# Nanobody substitutions against a Bacillales serine hydroxymethyltransferase

The target is a serine hydroxymethyltransferase from Bacillales, possibly a single domain of it.

Target sequence: MSSPLRYQFIHDERLGIRLPVLHLEWEDYSTVERADMLLEWEEIRASIPDQIHRVEKVIVEKTNQMSEEENFVRSCELNSEIHELASVINDLNIWFRVQQDHDTKIHQ

Starting nanobody: QLQLVESGGGLVQAGGSMRLSCAASRNGRFYVMGWHRQAPGKQRELVAKIVGTVTVYADSVKGRFTISRDNTKNTVYLQMNSLKVEDTAVYYCAASLLPFSQSYWGQGTQVTVSS

The predicted pose of the binder on its target:
């Protein structure tokens, strides 16, 4: 019926940014399509440092809550939440580097 | 050296279920893992893909197939329920370390759905 999308950028709730979802393999896209995808990704990638700072603020808030928490179960929950948020920052840093590596390959 | 090893294919009756597995030969961060399929005389098409926590399904399999991954084993699964004859195809595992690069491909596993 309708043609499937060739690519899309879909919001990732965990990371708080849109991520590229390619429906074809990279080599199957036209030069124009590749340029459009990379441009849209660069705009998203540029927001990653601000997203990291937002997550860092949440970690600080939860760390402060944990230092004052008297309930053992709630303290363990806060600790787990902090570790998950640190994992989010790690993944955001990895995604931030994607365009830099790809730009090198494009110019070759 | 990255290699993808698929398992789980075979013959199944229409209406039945089957689970495909694909393990990567190295531990690491795969930002994209997924399944494609190719029926005789047709172009290869996306079945399901995971990018981070985002999942995408082909319209023809939504509600019937479920993709999941096991982060500890670098393994992706495709649970296929309510199988139809038109699901008959070679199913390929694909994975990428980077989102805008060529994928690594498995050898493919045949899934045959009999009426």
């Amino acid at each position: 019926m309708s043609s499937p999308l060739r690519y899309q950028f879909i919001h990732d709730e965990r990371l708080g940014i849109r991520l590229p979802v390619l429906h074809l393999e990279w080599e199957d896209y036209s030069t124009v399509e590749r340029a459009d995808m990379l441009l849209e990704w660069e705009e998203i990638r540029a927001s990653i440092p601000d997203q990291i700072h937002r997550v860092e603020k949440v970690i600080v808030e939860k760390t402060n809550q944990m230092s004052e928490e008297e309930n053992f179960v709630r303290s363990c929950e806060l600790n787990s939440e902090i570790h998950e948020l640190a994992s989010v920052i790690n993944d955001l840093n990895i995604w931030f580097r994607v365009q830099q590596d790809h730009d090198t390959k494009i110019h070759q | 050296q990255l290699q993808l090893v698929e398992s789980g294919g075979g013959l199944v009756q229409a209406g039945g279920s089957m689970r495909l597995s694909c393990a990567a030969s190295r531990n690491g961060r795969f930002y994209v893992m997924g399944w494609h399929r190719q029926a005789p005389g047709k172009q290869r098409e996306l079945v399901a893909k995971i990018v981070g926590t985002v999942t995408v399904y082909a319209d023809s399999v939504k509600g019937r197939f479920t993709i999941s991954r096991d982060n500890t084993k670098n393994t992706v699964y495709l649970q296929m329920n309510s199988l139809k004859v038109e699901d008959t195809a070679v199913y390929y595992c694909a994975a990428s370390l980077l989102p805008f690069s060529q994928s690594y491909w498995g050898q493919g596993t045949q899934v045959t759905v009999s009426s």

Numbering runs sequentially along each chain, not by an antibody scheme. The target's site combines strand residues Leu19 to Leu22 with helical Trp26, Leu38, Trp41 and Trp95. Polar residues, including Asp12, Glu25, Glu27, Asp91 and Gln99, accompany this hydrophobic surface.

All structures and outcomes here are computed predictions, not measurements. Each nanobody mutant is built from and compared with the reference, the best design so far.

## Glutamine at 56

Next to the reference, the mutant with glutamine in place of Val56 is predicted to bind worse. This CDR2 valine only grazes target Ile10, Val21 and His23. The mutant cannot be placed reliably, so the cause is uncertain.

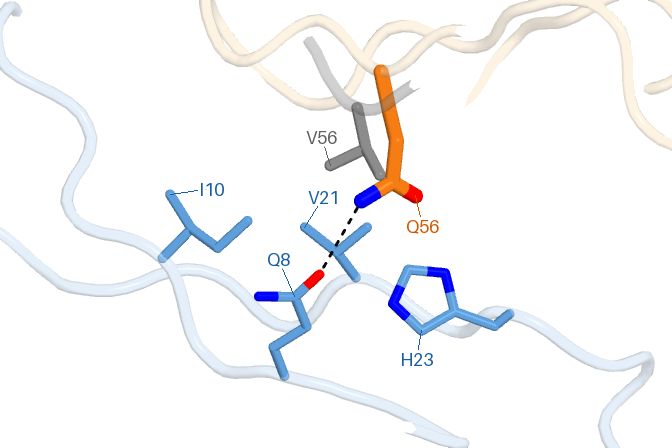
Glutamine (orange) in place of Val56 (gray), with target Ile10, Val21 and His23 (blue). The close-ups each come from a single predicted structure, whose polar contacts are dashed; the description keeps to bonds found in a majority of the models.

## Methionine at 52

For this binder, methionine in place of Gly52 is predicted to be binding-neutral. Glycine, in CDR2, skims target Asp12 and Leu19, whereas methionine rests against Leu19 and Trp95 in a shifted pose. The added contact brings no clear advantage, and glycine stays.

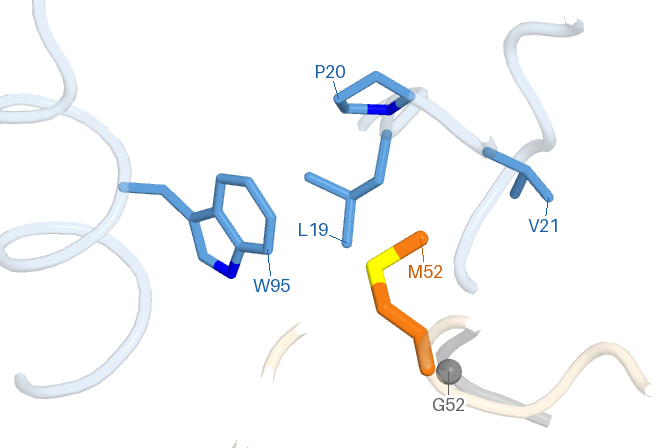
Methionine in place of Gly52 near target Leu19 and Trp95, with the old binder overlaid on the new pose.

## Aspartate at 98

With aspartate in place of Leu98, the nanobody is predicted to bind far more tightly. The CDR3 leucine hardly reaches target Val98, while aspartate hydrogen-bonds to target Gln99. Binder Tyr31 also gains a hydrogen bond to the target's Ile94 backbone, and both it and binder Phe100 now meet Val98. A short polar group probably suits this spot better than an underused hydrophobic one. This mutant becomes the reference.

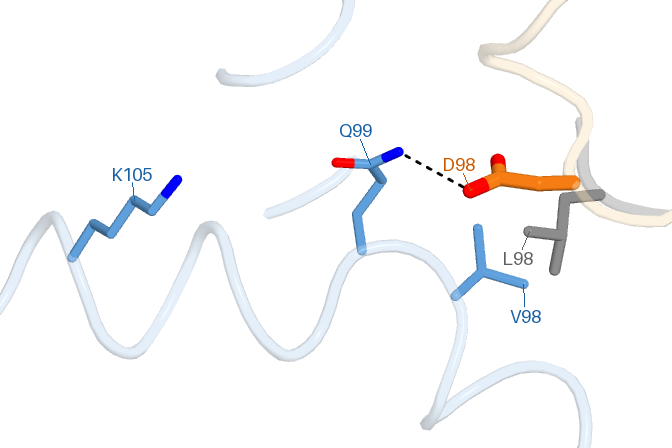
Aspartate in place of Leu98, with target Val98, Gln99 and Lys105.

## Phenylalanine at 29, histidine at 52, glutamine at 100

Against the reference, the mutant with phenylalanine in place of Arg29, histidine in place of Gly52 and glutamine in place of Phe100 has far worse predicted binding. No dependable pose emerges. Losing Arg29's salt bridge to target Asp91 or Phe100's hydrophobic packing could contribute, but the effects cannot be separated.

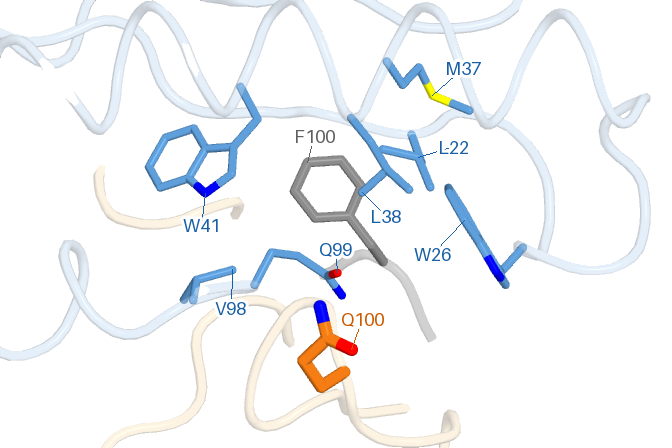
Glutamine in place of Phe100, overlaid on the earlier pose, with target Leu22, Trp26 and Trp41.

## Glycine at 101, serine at 102

Together, glycine in place of Ser101 and serine in place of Gln102 are predicted to help binding. Position 101 brushes target Trp26 either way. Ser102 hydrogen-bonds to target Glu27, which glutamine only skimmed, and this may outweigh the loss of binder Asp98's bond to target Gln99. Both substitutions carry forward.

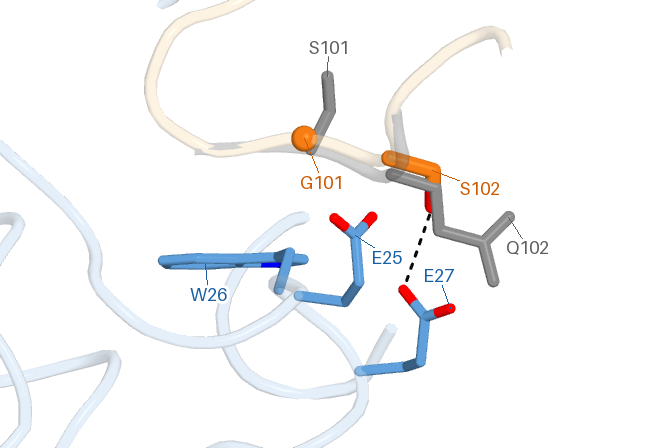
Glycine in place of Ser101 and serine in place of Gln102, with target Glu25, Trp26 and Glu27.

## Asparagine at 30

With asparagine in place of Phe30, the nanobody is expected to bind as before. Neither side chain makes lasting contact with the target from this CDR1 position, and the reference is unchanged.

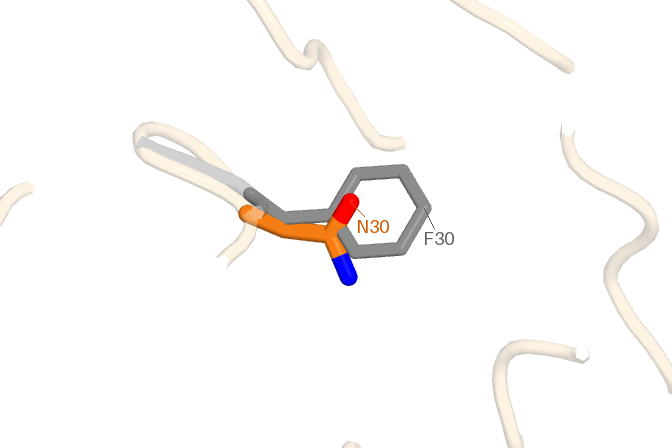
Asparagine in place of Phe30, with no target residue near enough to draw.

## Glycine at 29

Next to the reference, the mutant with glycine in place of Arg29 is predicted to bind about equally well. Arginine's packing against target Ile94 disappears. Binder Lys73 gains a salt bridge to target Asp91, which may compensate, although it also approaches the target's like-charged Arg14. Arginine stays.

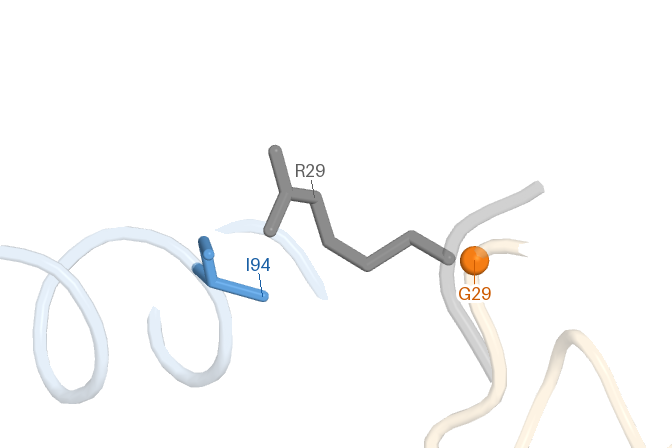
Glycine in place of Arg29, with target Ile94.

## Tyrosine at 52, arginine at 54

For this binder, tyrosine in place of Gly52 with arginine in place of Val54 is predicted to hinder binding. Tyrosine adds packing and hydrogen-bonds to target Arg14 and Asp91, while arginine keeps valine's contact with Ile10 but not Asp12. Binder Val51 loses target Leu19 and Trp95, and binder Thr53 loses its backbone bond to Asp12. The new bulk seems to unseat CDR2.

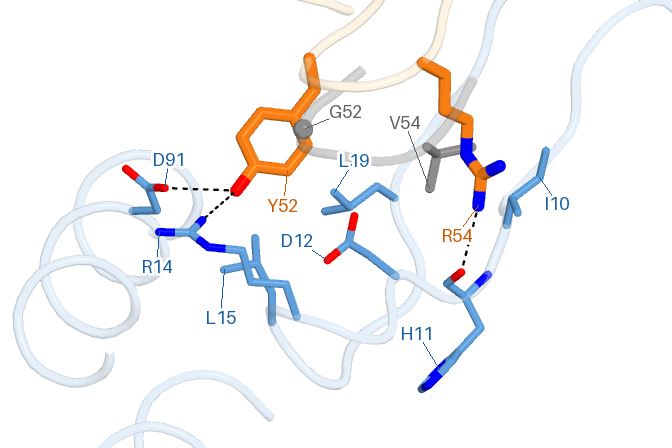
Tyrosine in place of Gly52 and arginine in place of Val54, with target Ile10, Asp12, Arg14 and Asp91.

## Glutamate at 99, leucine at 100, isoleucine at 101

With glutamate in place of Pro99, leucine in place of Phe100 and isoleucine in place of Gly101, the nanobody is predicted to bind far more loosely. Its pose is uncertain. Proline lies against target Trp95 and Val98 in the reference, next to phenylalanine's pocket, so the combination plausibly disrupts the loop's hydrophobic fit.

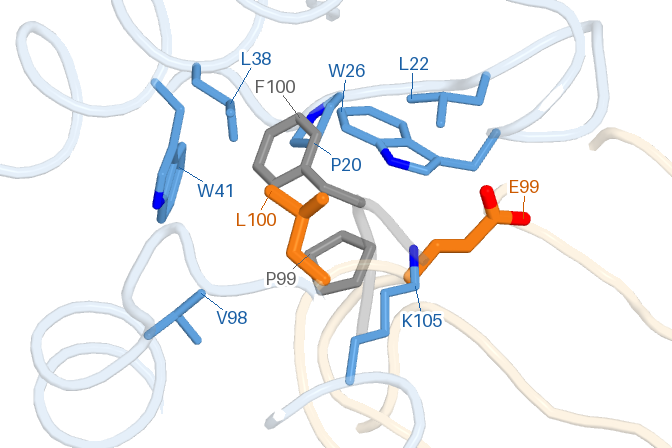
Glutamate in place of Pro99 and leucine in place of Phe100, with target Trp26, Trp41 and Val98.

## Tyrosine at 100

Compared with the reference, the mutant with tyrosine in place of Phe100 is predicted to bind far worse. Phenylalanine nestles among target Pro20, Leu22, Trp26, Leu38, Trp41 and their neighbours. Tyrosine keeps only Trp26 and picks up target His102, suggesting that the pocket accommodates its hydroxyl poorly.

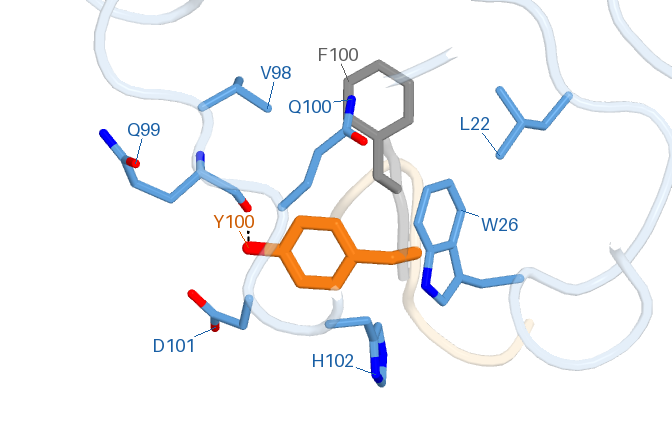
Tyrosine in place of Phe100, with target Leu22, Trp26 and His102.

## Aspartate at 101

Here, aspartate in place of Gly101 hinders predicted binding. Both residues just graze target Trp26, and binder Asp98 and Phe100 even regain target Gln99, so the contacts do not explain the decline. Repulsion from target Glu25 and Glu27 is one possibility.

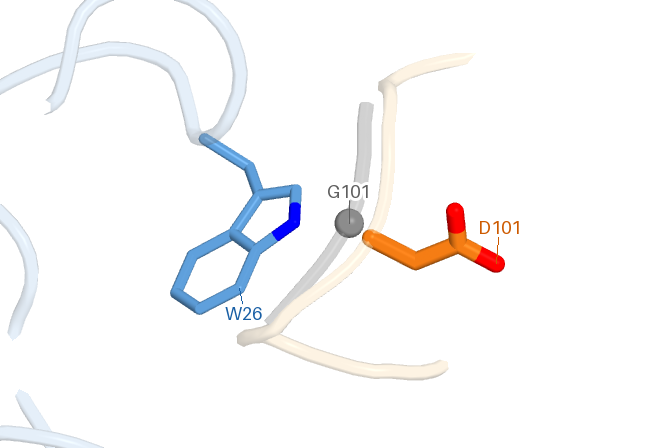
Aspartate in place of Gly101, with target Trp26.

## Isoleucine at 28, asparagine at 30, serine at 101

Once it carries isoleucine in place of Gly28, asparagine in place of Phe30 and serine in place of Gly101, the nanobody is predicted to bind more tightly. Ile28 makes no stable contact, and Ser101 brushes target Trp26. Asn30 now hydrogen-bonds to target Asp91 and takes over contact with Ile94 from binder Arg29 and Tyr31. Asparagine alone was neutral, so any benefit from it appears to depend on context. All three enter the reference.

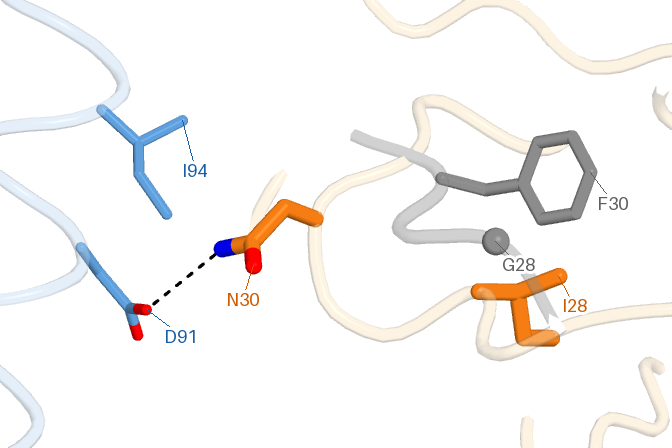
Isoleucine in place of Gly28 and asparagine in place of Phe30, with target Asp91 and Ile94 and the old binder overlaid on the new pose.

## Methionine at 100

Next to the reference, the mutant with methionine in place of Phe100 is predicted to bind far worse. Methionine reaches much of the same pocket but loses target Val98, Gln99 and a backbone hydrogen bond with Trp26. Hydrophobicity alone seems insufficient, and a flat, rigid ring probably fits better.

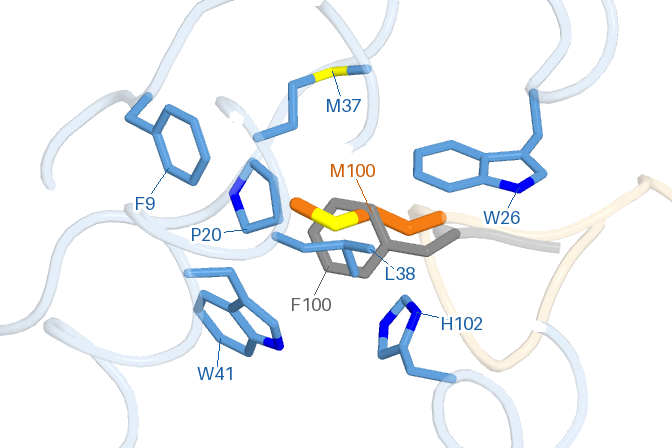
Methionine in place of Phe100, with target Trp26, Met37, Leu38 and Trp41.

## Leucine at 49, glycine at 98

For this binder, leucine in place of Lys49 with glycine in place of Asp98 is predicted to hinder binding greatly. Lysine's hydrogen bond to the target's Leu22 backbone and aspartate's to target Gln99 give way to glancing contacts. Binder Asn30 also loses its bond to target Asp91. Either substitution, or both, could be responsible.

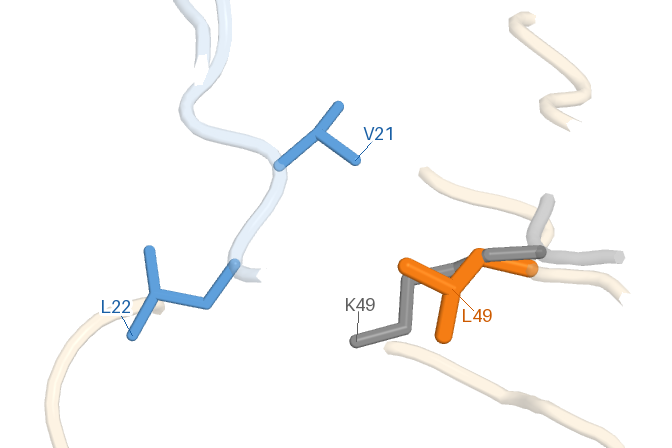
Leucine in place of Lys49, with target Val21 and Leu22.

## Tryptophan at 51, valine at 100

With tryptophan in place of Val51 and valine in place of Phe100, modelled binding is far looser. The mutant has no trustworthy pose. Tryptophan may crowd the space Val51 occupies against target Leu19, Val21 and Trp95, while valine may underfill phenylalanine's pocket.

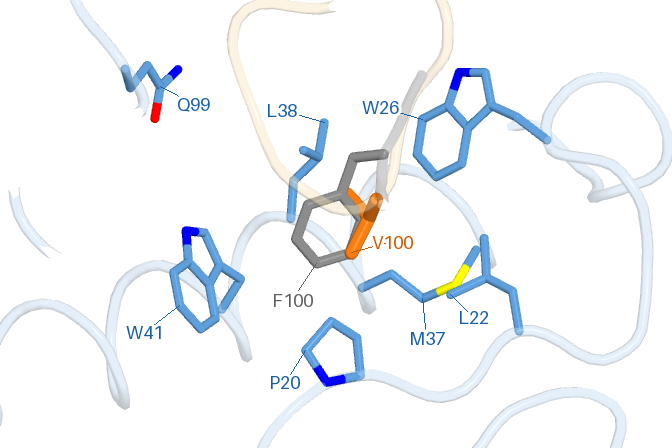
Valine in place of Phe100, with target Leu22, Trp26 and Trp41.

## Serine at 29, asparagine at 53, threonine at 100

Against the reference, the mutant with serine in place of Arg29, asparagine in place of Thr53 and threonine in place of Phe100 is predicted to bind far worse. Its placement is unresolved. In the reference, Arg29 pairs with target Asp91 and Thr53 hydrogen-bonds to target Asp12, though losing phenylalanine might alone explain the drop.

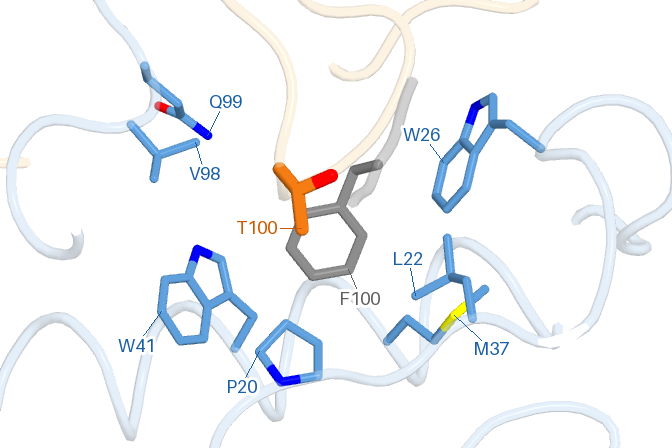
Threonine in place of Phe100, with target Pro20, Trp26 and Trp41.

## Alanine at 101

Alanine in place of Ser101 is computed to be binding-neutral. Both only skim target Trp26, suggesting that the hydroxyl contributes little. Serine stays.

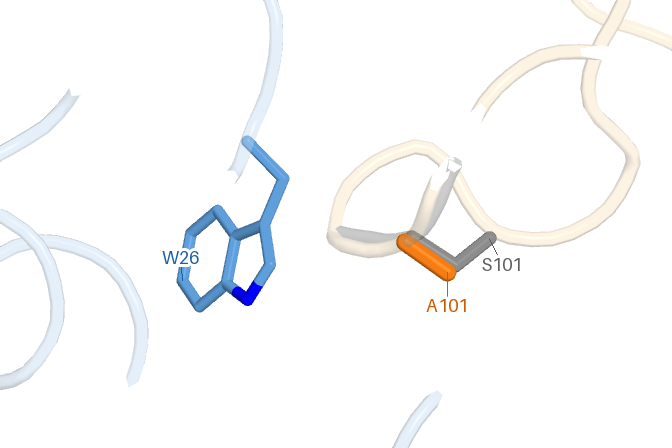
Alanine in place of Ser101, with target Trp26.

## Leucine at 51, phenylalanine at 99

With leucine in place of Val51 and phenylalanine in place of Pro99, the nanobody is expected to bind far more loosely. Both original residues lie against target Trp95, so larger ones may compete for room, but there is no reliable pose to confirm this.

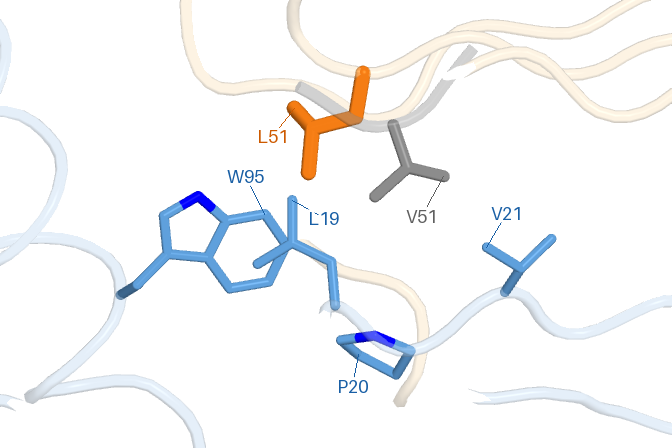
Leucine in place of Val51, overlaid on the earlier pose, with target Leu19, Val21 and Trp95.

## What the predictions favor

The best design of the series differs from the start by Ile28, Asn30, Asp98 and Ser102. It has far better predicted binding and a confidently modelled interface.

Final nanobody: QLQLVESGGGLVQAGGSMRLSCAASRNIRNYVMGWHRQAPGKQRELVAKIVGTVTVYADSVKGRFTISRDNTKNTVYLQMNSLKVEDTAVYYCAASLDPFSSSYWGQGTQVTVSS

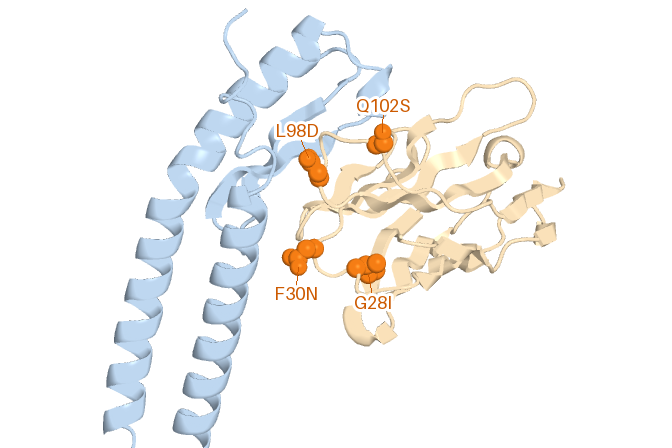
The final complex, with the target pale blue, the binder pale orange and side chains that differ from the start as orange spheres.

Above all, the predictions favor phenylalanine at binder position 100, in the pocket lined by target Pro20, Leu22, Trp26, Leu38 and Trp41. Even tyrosine and methionine fall far short. Compact nonpolar residues, binder Val51, Val54, Val56 and Pro99, cover the target's strands and Trp95.

Around this core, they favor hydrogen-bonding side chains, most clearly binder Asp98 facing target Gln99. Binder Asn30, Lys49, Thr53 and Ser102 bond to target Asp91, the Leu22 backbone, Asp12 and Glu27 respectively, although support for them comes from combined substitutions.

Binder position 101 appears to suit small, uncharged residues. The predictions argue against aspartate there, glutamine at 56, and bulky combinations in CDR2 that gain new contacts at the expense of existing ones.